# Designing a minibinder for a TetR-family protein

An arginine in a glycine-rich loop is the landmark of this otherwise largely helical site on the target, a tetracycline repressor TetR C-terminal domain-containing protein. The structures and binding effects described here, however plausible, are computed rather than measured.

Target sequence: MHRRMTAGPLPADPPGAWQQQLTAFCRTLRTELLRHRDGAKVYGGARFTGTGYAASLEGHLRVMTEAGFTLAQAPRVGGTAYAYTMGFVSEEQGVRPMRDERREGYDIEEWAARLAAHPLAAAAGPEVFTDYDQQVEEGLRMIVAGAEAVYGGPS

Starting 68-residue binder: HWFYEALIIIAYSSALSRLEDRARNAPSPEEARRARDSIRDLEQFVRDKGSNLTLEDLEEFIERVLRR

Predicted structure:
Amino acid sequence: MHRRMTAGPLPADPPGAWQQQLTAFCRTLRTELLRHRDGAKVYGGARFTGTGYAASLEGHLRVMTEAGFTLAQAPRVGGTAYAYTMGFVSEEQGVRPMRDERREGYDIEEWAARLAAHPLAAAAGPEVFTDYDQQVEEGLRMIVAGAEAVYGGPS
Amino acid sequence: HWFYEALIIIAYSSALSRLEDRARNAPSPEEARRARDSIRDLEQFVRDKGSNLTLEDLEEFIERVLRR
């Protein structure tokens, strides 16, 4: 499991390596959280006391620093993507507790009817409460692009 | 911190999924029950550890229940 998520970079760090690894890690995290009704709420807060994770962490930090991030910047990029993914899944599960469910009150047409006096808000329901796979990928692309913009873009 | 929390989440959820598959695909009622008992035990282990859960303890426990 963790080897595929934190597999070392190719010998010549190709453009996009850290972006692909970060995105794949977060995609895997979302997939695993969605397997359980309360995943994001249940698993938060675990404490770290052993050293068995060190090889995976070292590999991740090597990918990030070889891409040009400092040791101060690398955890911030990863932490931002992690926090986004946890929050995204928490909201997704608030609407769809399981993939084949939809919580009452999030029907698109009922949403539009409740907000009929505010046409933009009424129209937002289909954009917000559907296509979660697409939305999470777009959000992760925004974070990757933001890290490049904020930290000067490794090349 | 966040990196280790993510690894724990992935390990736990993956193990639950494997045990759920075992229960669903068990060739006998006894094997299905054993898989469901393993699920219950894994869930209880994680609850009992709470914020003290480590990846090492979790991986060791997962290995034990998957051997059943």
């Amino acid at each position: 499991m963790h080897r595929r998520m934190t597999a070392g970079p190719l010998p010549a760090d190709p453009p996009g390596a850290w972006q692909q690894q970060l995105t794949a890690f977060c995609r895997t995290l979302r997939t695993e959280l969605l397997r359980h009704r309360d995943g994001a709420k249940v698993y938060g807060g675990a404490r770290f006391t052993g050293t068995g994770y060190a090889a995976s962490l070292e590999g991740h930090l090597r990918v990030m620093t070889e891409a040009g991030f400092t040791l101060a910047q690398a955890p911030r990029v990863g932490g931002t993507a992690y926090a986004y993914t946890m929050g995204f899944v928490s909201e997704e599960q608030g609407v769809r507790p399981m993939r084949d469910e939809r919580r009452e009150g999030y029907d698109i047409e009922e949403w539009a009817a409740r907000l009929a006096a505010h046409p933009l808000a009424a129209a937002a329901g289909p954009e917000v409460f559907t296509d979660y796979d697409q939305q999470v990928e777009e959000g992760l692309r925004m974070i990757v692009a933001g890290a490049e913009a904020v930290y000067g873009g490794p090349s | 911190h966040w990196f280790y929390e993510a690894l724990i989440i992935i390990a736990y959820s993956s193990a639950l999924s494997r045990l759920e598959d075992r229960a669903r695909n068990a060739p006998s009622p006894e094997e299905a029950r054993r898989a469901r008992d393993s699920i219950r035990d894994l869930e209880q282990f994680v609850r009992d550890k709470g914020s003290n859960l480590t990846l090492e303890d979790l991986e060791e426990f997962i290995e034990r229940v998957l051997r059943r």

Each mutant is made from, and compared with, the best design so far, called the incumbent. Edited residues always belong to the binder.

## Mutant 1

Q: The starting binder has no reliable pose, so its contacts are unknown. How does it fare with arginine in place of Tyr4 and lysine in place of Ser14, both in helix 1?

A: It probably matches the incumbent, which stays. The mutant's placement is equally uncertain.

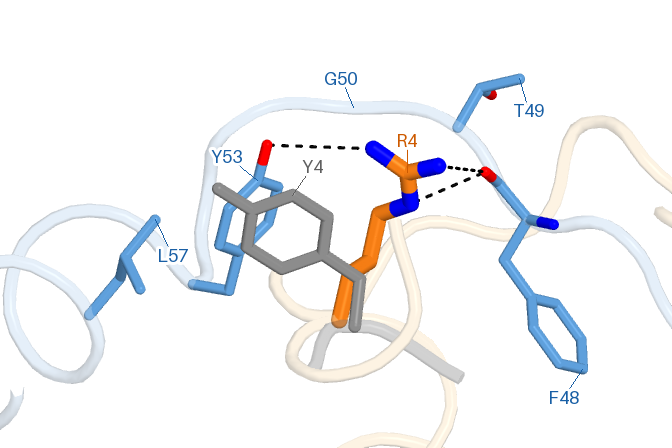
Arginine (orange) in place of Tyr4 (gray), with target Phe48, Tyr53 and Leu57 (blue). Each close-up shows one of several predicted models, with close polar atoms joined by dashes; some don't hold up in repeat predictions, and the text doesn't count them.

## Mutant 2

Q: With proline in place of Ile10 and methionine in place of Ser17, both in helix 1, would the binder hold on more firmly?

A: No, less firmly, by prediction. No dependable pose emerges. Proline may disrupt the helix, though its effect is not isolated.

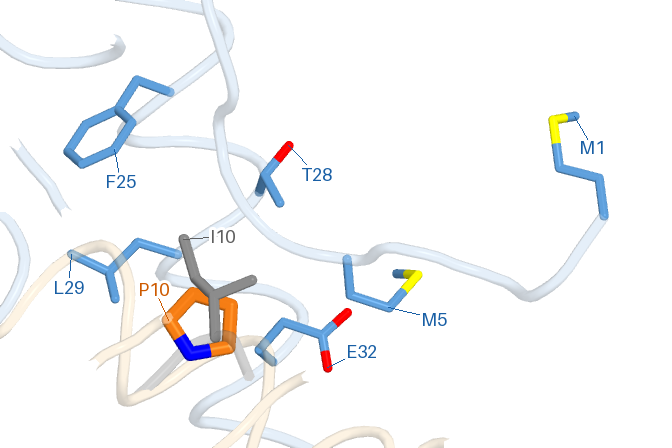
Proline in place of Ile10, with target Phe25, Thr28, Leu29 and Glu32.

## Mutant 3

Q: What does histidine in place of Tyr4 do to the strength of the complex?

A: Nothing notable is predicted, and the starting design stays. The smaller, more polar ring leaves the pose unresolved.

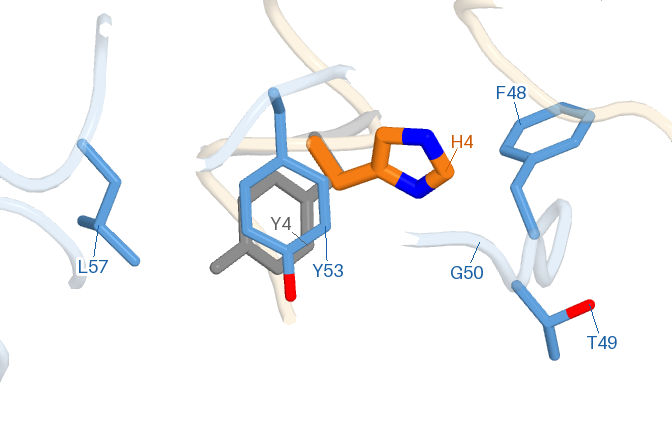
Histidine in place of Tyr4, with target Phe48, Tyr53 and Leu57.

## Mutant 4

Q: If helix 1 takes threonine in place of Trp2, isoleucine in place of Glu5 and methionine in place of Tyr12, do we lose affinity?

A: Yes, predicted affinity falls. Neither design has a trustworthy pose to explain why.

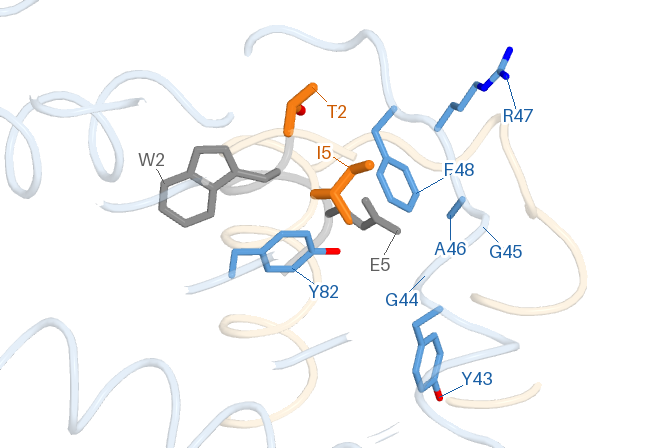
Threonine in place of Trp2 and isoleucine in place of Glu5, with target Tyr43, Phe48 and Tyr82.

## Mutant 5

Q: How does the binder fare with glutamate in place of Tyr4 and arginine in place of Ser14?

A: It probably outperforms the incumbent, and both edits carry forward. A credible pose appears: Glu4 rests against target Ala46 and Tyr53, while Arg14 forms a salt bridge with target Glu32. Together they may fix the position of helix 1.

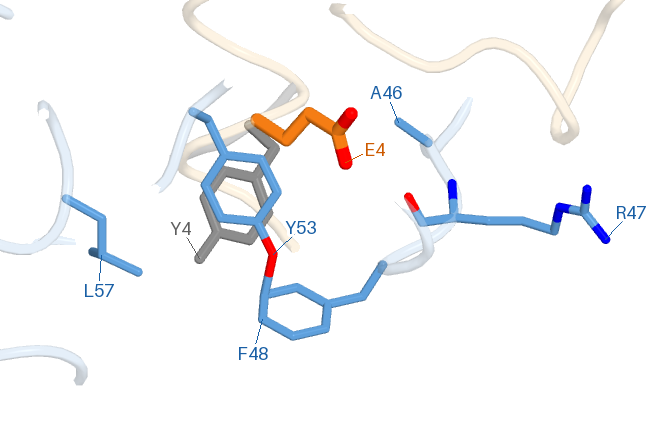
Glutamate in place of Tyr4, with target Ala46, Arg47 and Tyr53.

## Mutant 6

Q: With phenylalanine in place of Tyr12, which lies against target Tyr43, would the binder hold on more firmly?

A: No, a looser hold is expected. The ring still meets target Tyr43, but the pose shifts and binder Asn52 loses its hydrogen bond to target Arg47. The missing hydroxyl may matter indirectly.

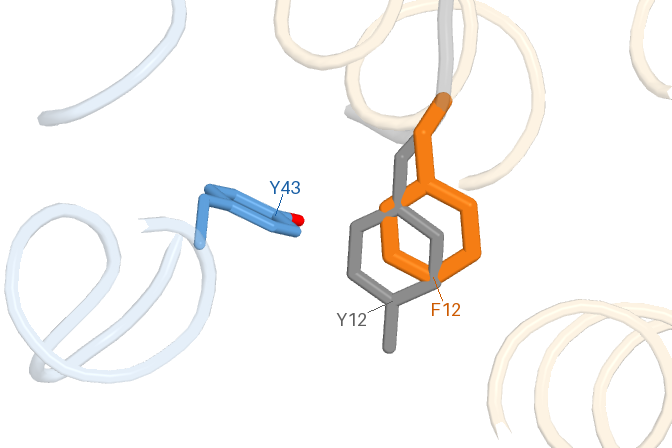
Phenylalanine in place of Tyr12, with target Tyr43.

## Mutant 7

Q: Binder His1 grazes the target's glycine-rich loop, Phe3 contacts target Ser56, Leu57 and His60, and loop residue Asn52 hydrogen-bonds to target Arg47. What do phenylalanine in place of His1, tyrosine in place of Phe3 and aspartate in place of Asn52 do to the complex?

A: They are predicted to strengthen it, and all carry forward. Phe1 meets target Tyr53 and Leu57 and bonds backbone to backbone with Ala46. Tyr3 adds hydrogen bonds to target Ser56, and Asp52 pairs with the charge of target Arg47. Any of these could contribute.

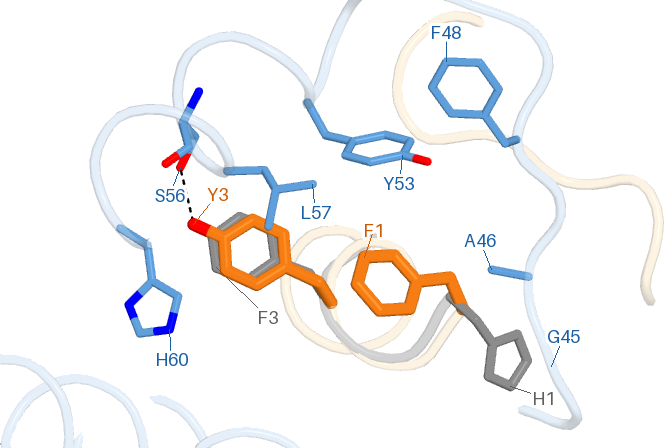
Tyrosine in place of Phe3 and phenylalanine in place of His1, with target Tyr53, Ser56 and Leu57.

## Mutant 8

Q: Binder Ile9 nestles among target Leu29, Leu33, Tyr43 and Met86, while Leu55, in helix 3, touches target Tyr53. With arginine in place of Ile9 and phenylalanine in place of Leu55, do we lose affinity?

A: No, predicted affinity is kept, but the incumbent stays. Arg9 retains those neighbours and hydrogen-bonds to target Tyr82 and the backbone of Ala40 and Tyr43. Phe55 covers target Gly52 and Tyr53. The cost of burying a charge may offset the new bonds.

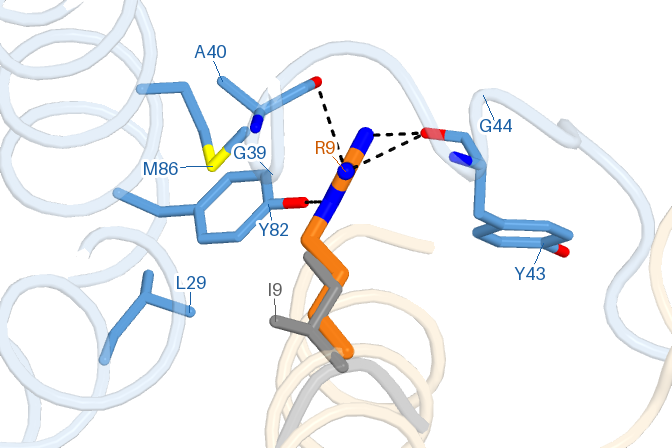
Arginine in place of Ile9, with target Ala40, Tyr43 and Tyr82.

## Mutant 9

Q: Binder Trp2 lies across target Pro75, Gly78, Gly79 and Tyr82, and Arg14 pairs with target Glu32. How does the binder fare with asparagine in place of Trp2 and valine in place of Arg14?

A: It probably falls far below the incumbent. The pose becomes uncertain, perhaps through losing the broad ring, the salt bridge or both.

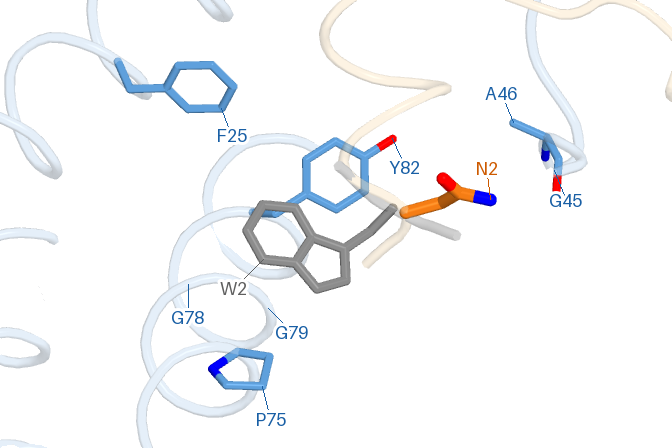
Asparagine in place of Trp2, overlaid on the incumbent's pose, with target Pro75, Gly78, Gly79 and Tyr82.

## Mutant 10

Q: Binder Ile9 occupies its hydrophobic patch, Leu16 touches target His36, and loop residue Leu53 brushes target Ala46 and Arg47. Would tryptophan in place of Ile9, arginine in place of Leu16 and proline in place of Leu53 tighten the hold?

A: No, the modelled hold is weaker. Trp9 reaches further and hydrogen-bonds to target Tyr82, Arg16 stays on target His36, and Pro53 skims target Arg47. Crowding or a stiffened loop might outweigh the added contacts.

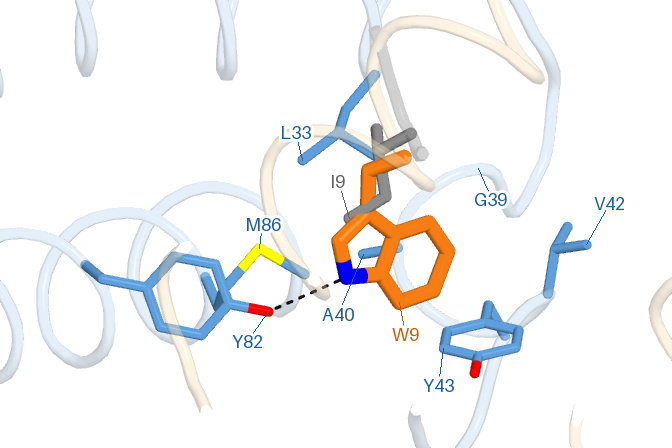
Tryptophan in place of Ile9, with target Leu33, Tyr43, Tyr82 and Met86.

## Mutant 11

Q: Binder Glu5 hydrogen-bonds to target Tyr82 and the backbone of Gly44 and Gly45. What does arginine in place of Glu5 do to the complex?

A: It strengthens the computed complex and carries forward. Arg5 bonds to the backbone of target Gly44, while binder Phe1 and Ser13 gain hydrogen bonds to target Gly45 and His36, respectively. A flexible, positive donor plausibly suits the loop's carbonyls better than an acid does.

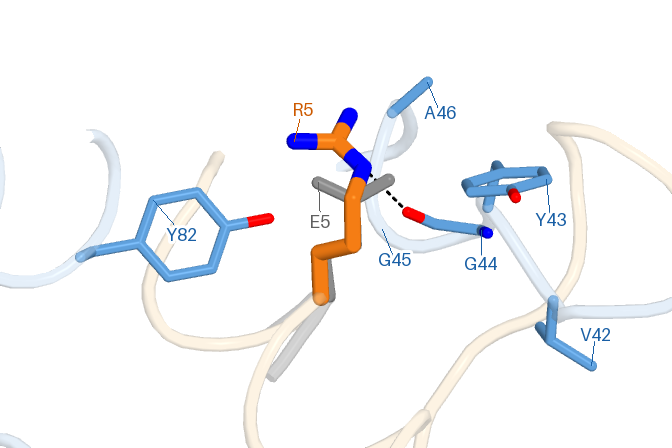
Arginine in place of Glu5, with target Gly44, Gly45 and Tyr82.

## Mutant 12

Q: In helix 1, Ile10 touches target Thr28, Leu29 and Glu32, Tyr12 now touches target Val42, and Arg18 has no lasting partner. With methionine in place of both Ile10 and Tyr12, and tyrosine in place of Arg18, do we lose affinity?

A: Yes, predicted affinity falls sharply. Met10 adds target Phe25, Met12 moves to target Tyr43, and Tyr18 stays unengaged. Binder Phe1 and Arg5 lose hydrogen bonds to the target loop, which may explain the drop.

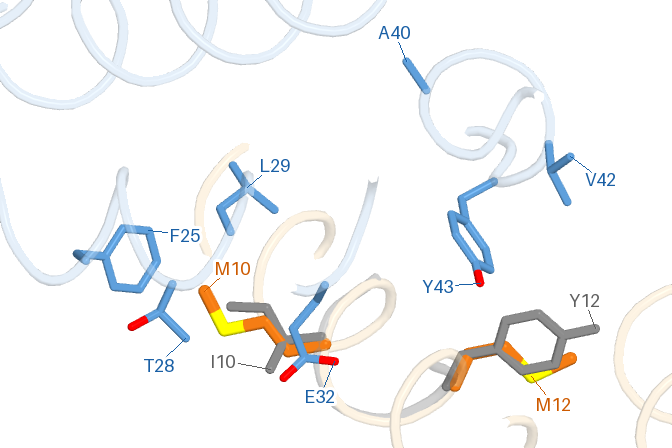
Methionine in place of Ile10 and Tyr12, with target Phe25, Leu29, Val42 and Tyr43.

## Mutant 13

Q: Binder Trp2 covers the target helix around Gly78, Ala6 tucks against target Phe25, Leu29 and Tyr82, and Ile8 meets target Gly44. How does the binder fare with serine in place of Trp2, threonine in place of Ala6 and histidine in place of Ile8?

A: It probably underperforms by a wide margin. No reliable pose remains, suggesting that this face needs its nonpolar fit.

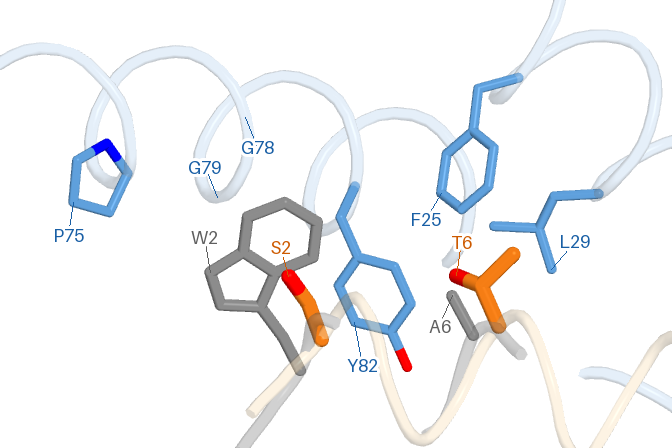
Serine in place of Trp2 and threonine in place of Ala6, with target Phe25, Pro75 and Tyr82.

## Mutant 14

Q: Neither Glu43, in binder helix 2, nor Asp57, in helix 3, steadily touches the target. Would arginine in place of Glu43 and glutamate in place of Asp57 give a firmer hold?

A: No, a weaker one is predicted. Neither new residue engages the target. Binder Phe1, Glu4 and Asp52 lose contacts with the target loop, so the effect may be indirect.

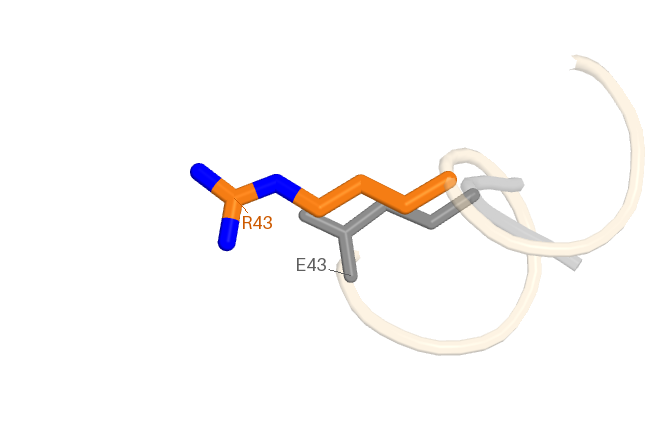
Arginine in place of Glu43, with no target residue near enough to draw.

## Mutant 15

Q: Binder Glu63, like Glu43, lacks a steady target partner. What do arginine in place of Glu43 and alanine in place of Glu63, in helix 3, do to the complex?

A: They are predicted to strengthen it greatly, and both carry forward. Arg43 forms a salt bridge with target Asp38, Ala63 stays unengaged, and binder Arg5 switches to the backbone of target Ala40 and Val42. The bridge may help, but mutant 14 also had Arg43, so the accompanying edit seems to matter.

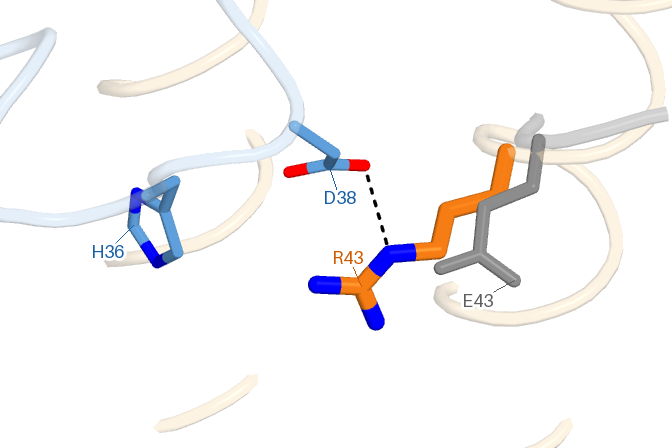
Arginine in place of Glu43, with target His36 and Asp38.

## Mutant 16

Q: Binder Tyr3 sits among target Tyr53, Ser56, Leu57 and His60, and Ile10 against target Thr28, Leu29 and Glu32. With histidine in place of both Tyr3 and Ile10, do we lose affinity?

A: Yes, computed affinity drops steeply, and the binder cannot be placed reliably. Histidine may be too short to replace tyrosine, too polar to replace isoleucine, or both.

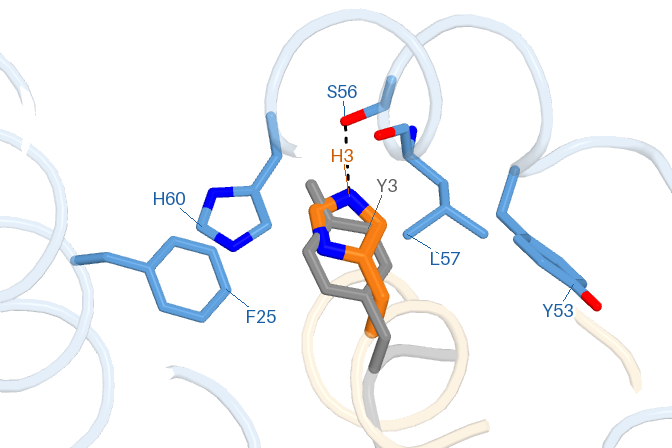
Histidine in place of Tyr3, with target Tyr53, Ser56, Leu57 and His60.

## Mutant 17

Q: Binder Arg14, Asp52 and Leu55 engage target Glu32, Arg47 and Tyr53, respectively. How does the binder fare with methionine in place of Arg14, glutamate in place of Asp52 and phenylalanine in place of Leu55?

A: It probably does far worse. Phe55 stays on target Tyr53, but both salt bridges vanish, a likely cause. Glu52 keeps its charge yet loses its partner, suggesting that length matters too.

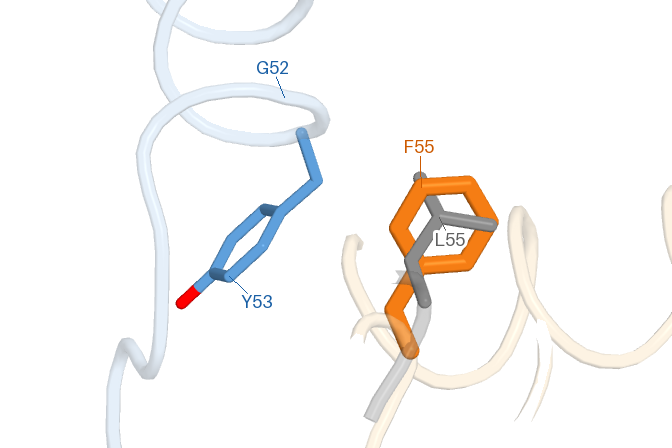
Phenylalanine in place of Leu55, with target Gly52 and Tyr53.

## Mutant 18

Q: Binder Leu7 contacts target Phe25 and Tyr53, Ile10 adjoins target Leu29, and Glu20 hydrogen-bonds to target His36. Would aspartate in place of Leu7, leucine in place of Ile10 and arginine in place of Glu20 anchor helix 1 more firmly?

A: No, far less firmly, by prediction, and the pose is unresolved. Putting a charge against aromatic rings is a plausible cause, though the other edits may contribute.

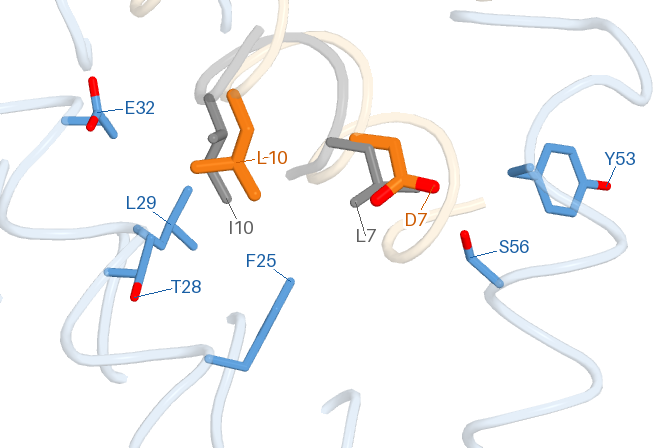
Leucine in place of Ile10 and aspartate in place of Leu7, with target Phe25, Leu29 and Tyr53.

## Mutant 19

Q: Binder Arg5 hydrogen-bonds to target Ala40, Val42 and Tyr82, and Ile10 still adjoins target Leu29. What do tyrosine in place of Arg5 and methionine in place of Ile10 do to the complex?

A: They are expected to weaken it greatly. Tyr5 bonds instead to the backbone of target Gly45 and Ala46, and Met10 adds target Phe25. Binder Phe1, Glu4 and Ile8 lose contacts with the target loop. Either edit could be responsible, since mutant 12 also had Met10 and similar losses.

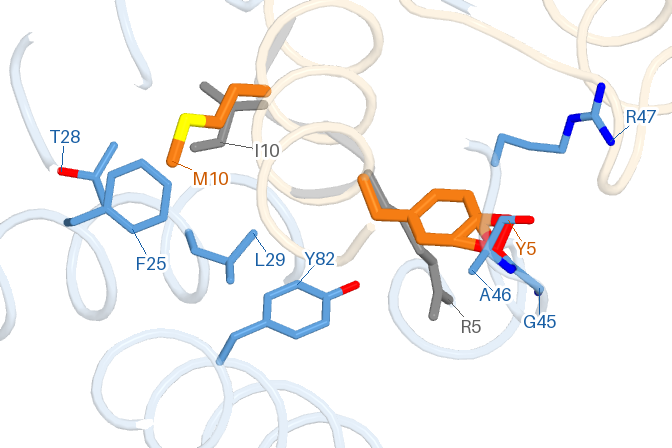
Tyrosine in place of Arg5 and methionine in place of Ile10, with target Phe25, Gly45 and Ala46.

## The resulting design

The best design is mutant 15: FWYERALIIIAYSRALSRLEDRARNAPSPEEARRARDSIRDLRQFVRDKGSDLTLEDLEEFIARVLRR

It differs from the start at Phe1, Tyr3, Glu4, Arg5, Arg14, Arg43, Asp52 and Ala63. It is predicted to bind far better, with a confidently modelled interface.

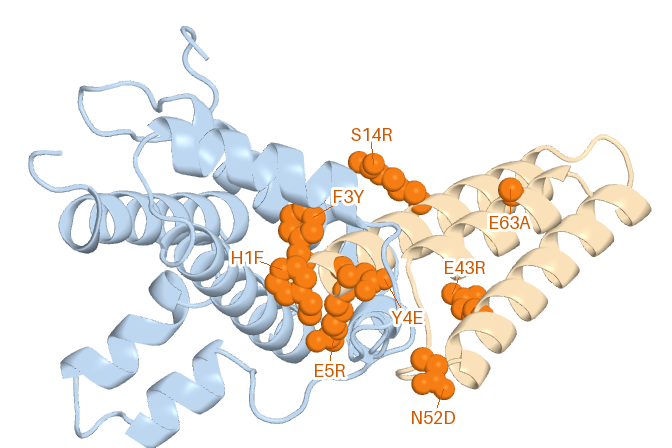
The final complex, with the target pale blue, the binder pale orange and changed side chains as orange spheres.

## What this target wants

The predictions favor a binder helix with an aromatic tip: Phe1 against target Tyr53 and Leu57, Trp2 over target Gly78 and Gly79, and Tyr3 hydrogen-bonded to target Ser56. Behind it, small Ala6 and aliphatic Leu7, Ile9 and Ile10 cover the surface around target Phe25 and Leu29.

They also favor arginine at binder position 5, donating hydrogen bonds to the target loop's backbone; this is the only gain traced to a lone edit. Around the rim, binder Arg14, Arg43 and Asp52 complement target Glu32, Asp38 and Arg47, respectively. Binder Glu4 rests on target Gly45 and Tyr53, while Ser13 and Glu20 offer polar partners to target His36.

The predictions argue against removing the hydroxyl of binder Tyr12. Less certainly, because those edits came in groups, they discourage shrinking Trp2, replacing Ile10, making the nonpolar face polar or breaking the salt bridges. Extra contacts alone, such as those from larger residues at binder position 9, do not ensure better predicted binding.